User: How does a helical minibinder grip an acidic strand surface with few hydrophobic footholds? The target is an archaeal zinc-finger protein, possibly just one domain.

Target: MDNIEAGCPACSPEEPVPHTILKDAEEMLLQCDECGSIHRQKKETKEKEVPVRVIISKDEESFHRTVMLSGRIEAGEELLVDDEVTGEANLVEVTSIEVGDKRKASADARDIKTIWARATDEVTVKIAVNYRETTDSIEMKVPGDREYVVGDKITVNNKNVNIVRIKIRDGGFKSRKGSKVLAKYIKRIYCQPGVLEPRRISRTGGRVVVKKRESVWSLKSGKES

Starting binder: NEEEREELKKQLEIFERVVKKYEKELERSKFPKRLRRILGILLKQAKRIFKDDNNDQDYEVRVRRIKRIIKKILKELKRYRRRRRR

Here is the predicted structure of the unmutated complex.
Amino acid sequence: MDNIEAGCPACSPEEPVPHTILKDAEEMLLQCDECGSIHRQKKETKEKEVPVRVIISKDEESFHRTVMLSGRIEAGEELLVDDEVTGEANLVEVTSIEVGDKRKASADARDIKTIWARATDEVTVKIAVNYRETTDSIEMKVPGDREYVVGDKITVNNKNVNIVRIKIRDGGFKSRKGSKVLAKYIKRIYCQPGVLEPRRISRTGGRVVVKKRESVWSLKSGKES
Amino acid sequence: NEEEREELKKQLEIFERVVKKYEKELERSKFPKRLRRILGILLKQAKRIFKDDNNDQDYEVRVRRIKRIIKKILKELKRYRRRRRR
Repeated sequence: MDNIEAGCPACSPEEPVPHTILKDAEEMLLQCDECGSIHRQKKETKEKEVPVRVIISKDEESFHRTVMLSGRIEAGEELLVDDEVTGEANLVEVTSIEVGDKRKASADARDIKTIWARATDEVTVKIAVNYRETTDSIEMKVPGDREYVVGDKITVNNKNVNIVRIKIRDGGFKSRKGSKVLAKYIKRIYCQPGVLEPRRISRTGGRVVVKKRESVWSLKSGKES
Repeated sequence: NEEEREELKKQLEIFERVVKKYEKELERSKFPKRLRRILGILLKQAKRIFKDDNNDQDYEVRVRRIKRIIKKILKELKRYRRRRRR
């Protein structure tokens, strides 16, 4: 009895169910044993998975895993790398592919010596908060797909801060309000406190009256003392 | 080739429906926290492939990547079901 398990477009596209092979040619004609629908499927040439070494950078450390892969792998592609022994899983973004002694943007898994990748499922973002006289540096672990927007208010250590600009990994800054960046591409977020507390600016002669010809205003900002 | 492009577009539409089914299943089911996170990440990545702002990727690349994502989702679900039966 010629049966295979396959997805059925009519009743079970996501889980394989038994099918009867009605015709076995370059395109197979299959009948679903569950619903009776008939559909064609190209005879799949099975590409065998091969073990590929993946070197993963995470939080300034690196480790490697062997991943079973088939087909073409590309830089920028994300792979879920699983280790059944530890139970750990990491989503990684391919940064470069080593074929022989060269680095390439894409290659078939069979030709790959090493994949270099960076963990992106959870990343550590570095946040610099500029309080006029000091700068705090804070690290937060966030999902790699968390979106940050220049100009948005965020909460860091129970304080509201405004994003002023974002430094991109391997790139420049995003400074225009409304610019969006995913955490996995961020090298550092630069922020200011949302408001310096709006207690009254000191009243001891705090108003500056400009009487000179070329007027220059200066307003002493409320500085914490 | 236009015929090839249209076939790839049809495949993407089918895969989008499959991903939407998994999304609804994730919302209904009480998966362990770690599995929910992994499936959530994979589903979000699939959705980005379907949206593809400014068509920065060609359809062949998009289909290849989405197939890998769906295969991984199915593998994780199969692994989870196997562990529950033990």

Model: It has to match charges while covering the exposed nonpolar side chains. Initially, binder helix 2 lies against target Leu80 and Leu91, while helix 3 offers arginines to target Glu74, Glu77 and Asp82. All structures and binding effects here are computed, not measured. Each mutant is compared with the template, the best design so far, and swaps always refer to the binder.

User: What does Val18→Gln + Arg64→Tyr do?

Model: Predicted affinity falls, and no reliable pose emerges. Val18, in helix 1, has no stable contact, but Arg64, in helix 3, pairs with target Glu74. Tyrosine cannot supply that charge, a possible cause.

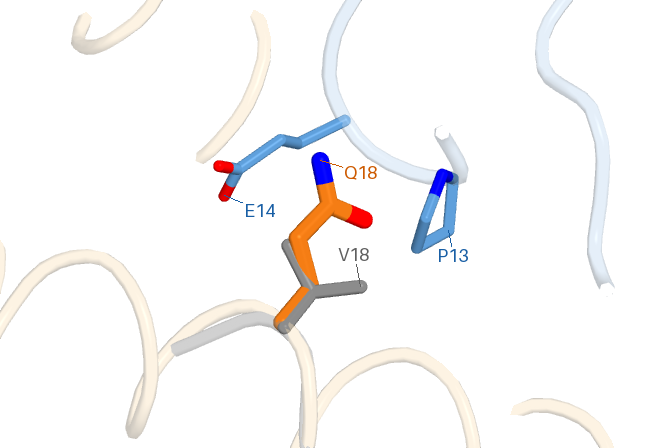
Val18→Gln overlaid on the earlier pose near target Pro13 and Glu14, with the old side chain gray, the new orange and target residues blue. Dashes in these pictures mark polar contacts in a single prediction; the text follows the consensus of the predictions, so the two can differ.

User: And Arg37→Leu + Gln45→Tyr, in helix 2?

Model: This mutant ranks lower, with its placement uncertain. Leucine cannot keep Arg37's salt bridge to target Asp121, and tyrosine may be too bulky where Gln45 meets target Glu78 and Leu91.

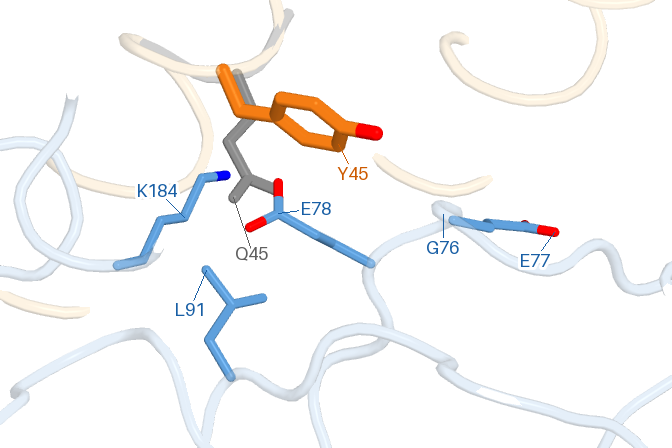
Gln45→Tyr overlaid on the earlier pose near target Glu78 and Leu91.

User: Val18→Met + Leu42→Ala?

Model: Predicted affinity drops, without a dependable pose. Leu42, in helix 2, covers target Leu80, which alanine is probably too short to do.

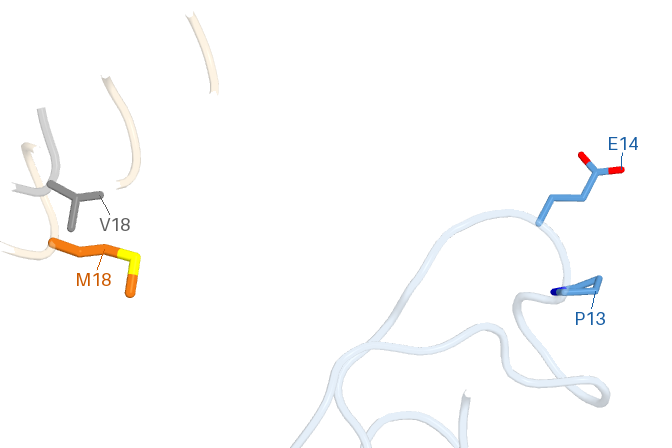
Val18→Met near target Pro13 and Glu14.

User: Ile69→Val + Lys72→Arg, in helix 3?

Model: Predicted affinity rises sharply, making this the template. Binder Arg72 keeps lysine's contact with target Leu80, adding a hydrogen bond to its backbone and a salt bridge to target Asp82. Arginine's broad, charged tip plausibly explains the gain, though Val69, which makes no lasting contact, could contribute.

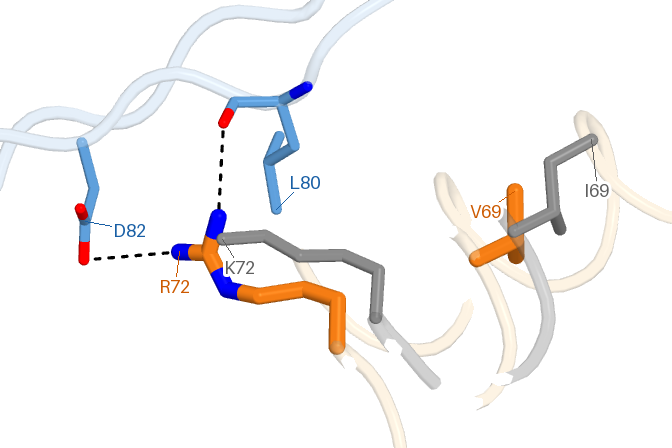
Lys72→Arg + Ile69→Val, with target Leu80 and Asp82.

User: What about Arg37→Lys + Gln45→Ile?

Model: It ranks higher and becomes the template. Lys37 retains a hydrogen bond to target Ala89's backbone but gives up target Asp121. Ile45 trades a backbone hydrogen bond for nonpolar contact with target Glu78, Leu79 and Leu91, which may suit this leucine patch. Elsewhere, binder Arg34 gains a backbone hydrogen bond to target Asp83, while helix 3 loses some polar contacts.

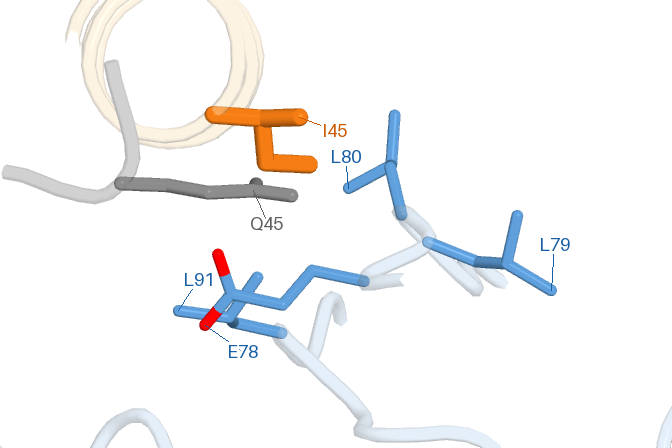
Gln45→Ile among target Glu78, Leu79, Leu80 and Leu91.

User: Arg48→Val + Arg64→Pro?

Model: The mutant ranks lower and the pose shifts. Arg48, in helix 2, bridges target Glu78 and Asp145, whereas valine only grazes Glu78. Proline loses Arg64's hold on target Arg72 and Glu74 and may distort the helix.

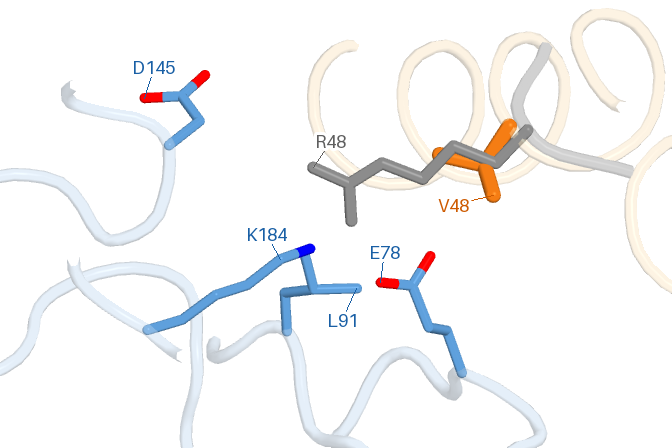
Arg48→Val near target Glu78, Asp145 and Lys184.

User: Arg34→Lys + Arg68→Trp?

Model: Predicted affinity falls steeply, and no credible pose remains. In the template, Arg34 of helix 2 engages target Asp82 and the Asp83 backbone, while Arg68 of helix 3 engages target Glu77 and the Ser70 backbone. Neither replacement offers arginine's combination of charge and several hydrogen-bonding nitrogens.

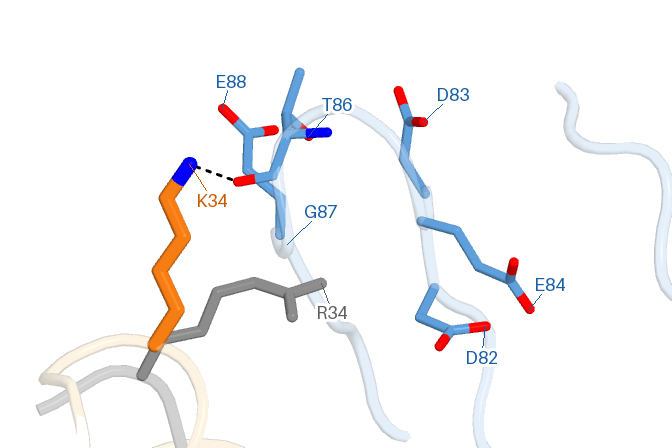
Arg34→Lys near target Asp82, Asp83 and Glu84.

User: Leu42→Ile + Val61→Asp?

Model: This ranks far lower, with a shifted pose. Ile42 still touches target Leu80. In helix 3, Val61 only brushes target Glu74, but aspartate puts a negative charge beside it, so repulsion is a likely contributor.

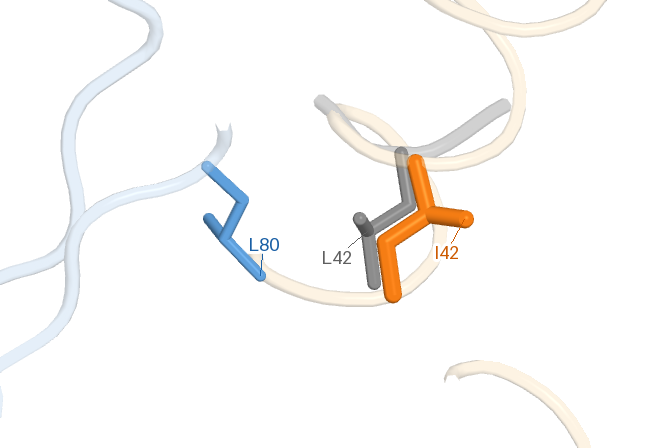
Leu42→Ile beside target Leu80.

User: Arg68→His + Lys71→Arg?

Model: Predicted affinity is much weaker, and the binder docks differently. His68, shorter and mostly neutral, loses target Ser70 and Glu77. Arg71 reaches target Leu80 and Asp82 where lysine had no stable partner, apparently without compensating.

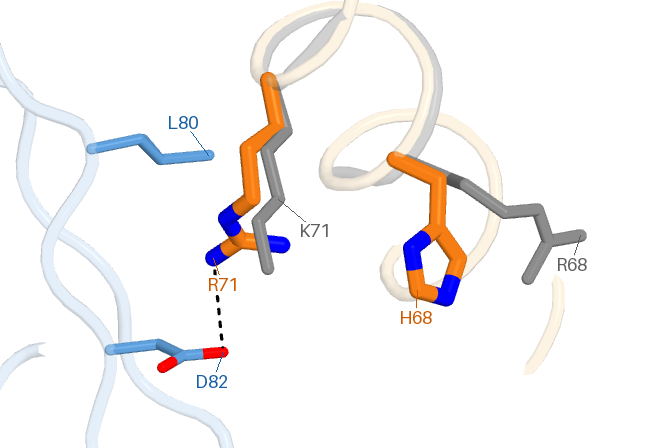
Arg68→His + Lys71→Arg with target Leu80 and Asp82, the old binder overlaid on the new pose.

User: Ile38→Phe + Arg64→Asp?

Model: It ranks lower and adopts another pose. Ile38, in helix 2, lightly touches target Leu80, Asp82 and Ala89, while Phe38 meets target Val17 instead. Asp64 loses arginine's contacts, and its charge probably suits target Glu74 poorly.

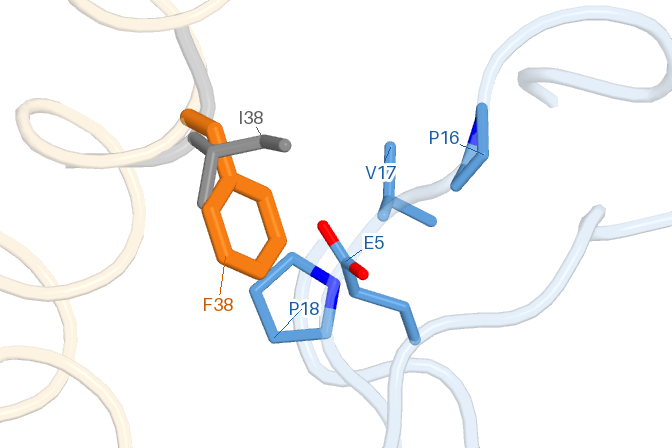
Ile38→Phe near target Pro16, Val17 and Pro18, the old binder overlaid on the new pose.

User: Lys10→Tyr + Arg68→Asn?

Model: Predicted affinity declines. Position 10, in helix 1, stays clear of the target. Asn68 loses target Ser70 and Glu77, presumably lacking reach and charge, and binder Arg64 also lets go as the pose shifts.

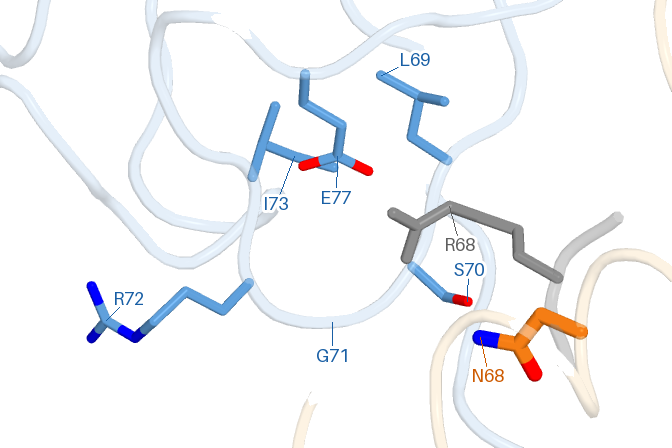
Arg68→Asn near target Ser70 and Glu77.

User: Arg64→Lys + Arg68→Tyr?

Model: The mutant ranks far lower, with no trustworthy pose. Lysine preserves one charge, but both arginines that hydrogen-bond to the backbone at target Ser70 and Arg72 are gone, which may unseat helix 3.

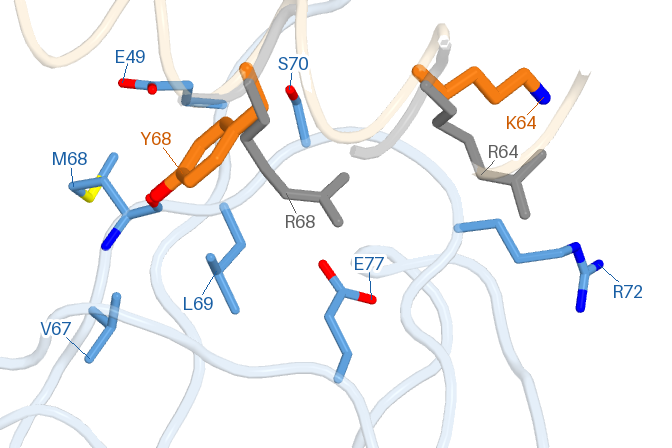
Arg68→Tyr + Arg64→Lys overlaid on the earlier pose near target Ser70, Arg72 and Glu77.

User: Glu7→His + Tyr22→Gly, in helix 1?

Model: Predicted affinity drops sharply. Neither position holds the target before or after, so direct contacts don't explain it. Glycine may destabilize the helix, and in the shifted pose binder Arg34 and Arg64 lose backbone hydrogen bonds.

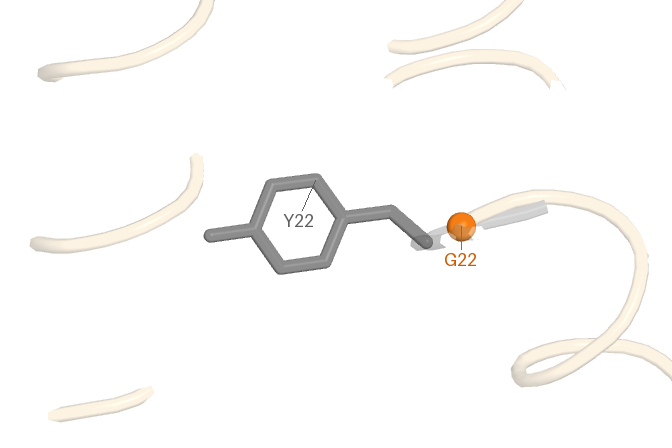
Tyr22→Gly, the old binder overlaid on the new pose, with no target residue close enough to draw.

User: Lys44→Ala + Arg68→Val?

Model: This ranks much lower, and its pose is unresolved. Lys44, in helix 2, only skims target Leu91 and Asp145, so losing Arg68's bonds to target Ser70 and Glu77 seems the likelier cause.

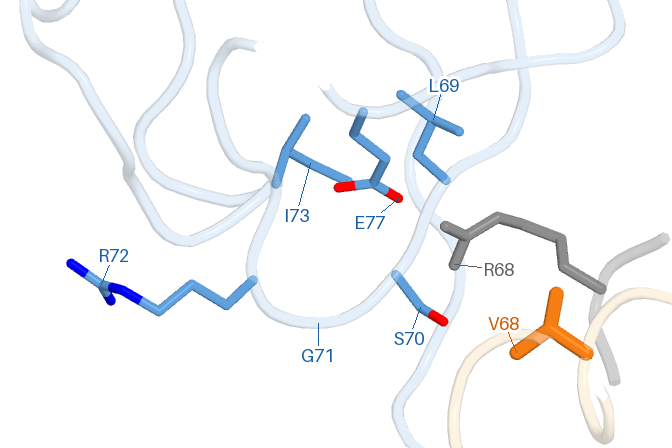
Arg68→Val near target Ser70 and Glu77.

User: Glu13→Lys + Val18→Met?

Model: Predicted affinity rises, giving a new template. Met18 reaches target Pro16, where valine had no stable contact. Lys13 has no partner but may favor this acidic target through overall charge. Binder Arg65 also gains salt bridges to target Glu74 and Glu77. Met18's earlier setback came alongside Leu42→Ala, so its own contribution is uncertain.

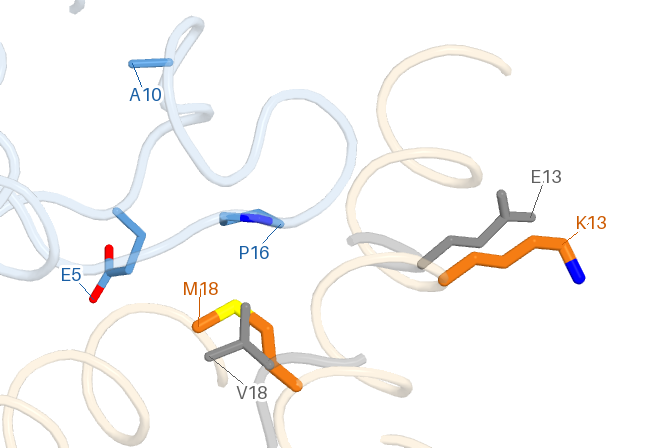
Val18→Met + Glu13→Lys, with target Glu5, Ala10 and Pro16.

User: Leu8→Phe + Ser29→Asn?

Model: The ranking is essentially unchanged, and the template stays. Neither the helix 1 position nor the loop position engages the target. Binder Arg65 loses its salt bridges, suggesting they matter little.

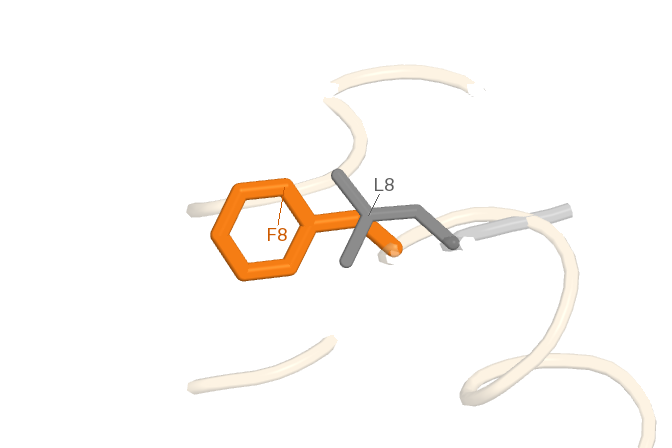
Leu8→Phe, with no target residue close enough to draw.

User: Lys37→Arg + Asn54→Lys?

Model: Predicted affinity holds about level, so the template is kept. Arg37 maintains the contacts with target Ala89 and restores the bridge to target Asp121, while loop residue 54 remains free. This hints that Ile45 mattered more than Lys37 in their joint gain.

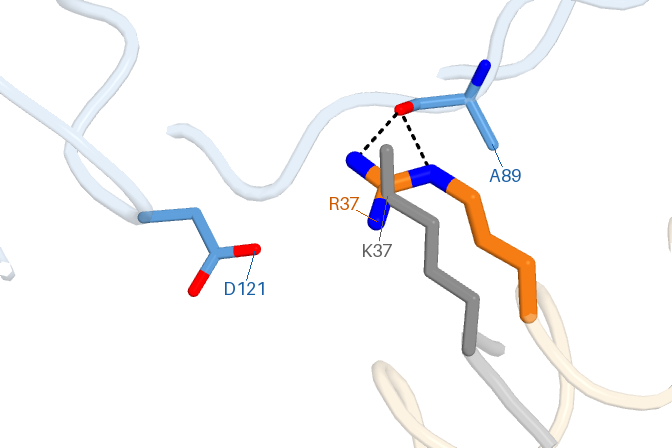
Lys37→Arg with target Ala89 and Asp121.

User: Which design is best overall, and what does this target want?

Model: The best carries Glu13→Lys + Val18→Met + Arg37→Lys + Gln45→Ile + Ile69→Val + Lys72→Arg. It ranks far above the start, with a confidently predicted interface.

Final binder: NEEEREELKKQLKIFERMVKKYEKELERSKFPKRLRKILGILLKIAKRIFKDDNNDQDYEVRVRRIKRVIKRILKELKRYRRRRRR

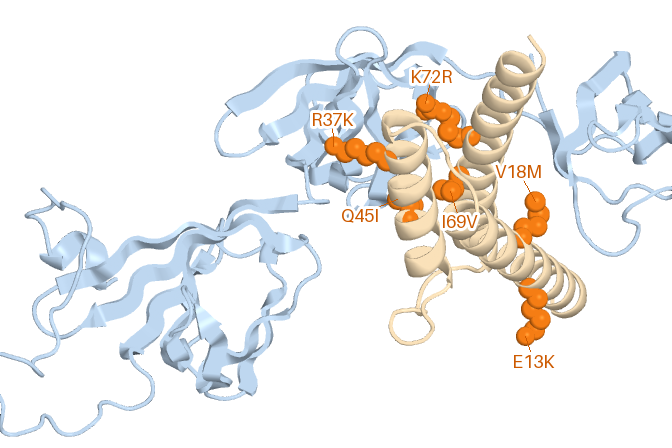
The final complex, target pale blue and binder pale orange, with changed side chains as orange spheres.

The predictions favor a nonpolar center ringed by arginines. Binder Ile41, Leu42 and Ile45 cover target Leu79, Leu80 and Leu91, and Met18 adds contact with target Pro16. Binder Arg34 and Arg72 pair with target Asp82, and Arg48 with target Glu78 and Asp145. Binder Arg64 and Arg68 combine salt bridges to target Glu74 and Glu77 with backbone hydrogen bonds, and every mutant replacing either ranks lower. Position 37 accepts lysine or arginine.

Because the swaps come in pairs, individual effects remain inferences. Still, the predictions argue against replacing those arginines, placing acids near target Glu74, shrinking Leu42, or putting glycine or proline within the helices.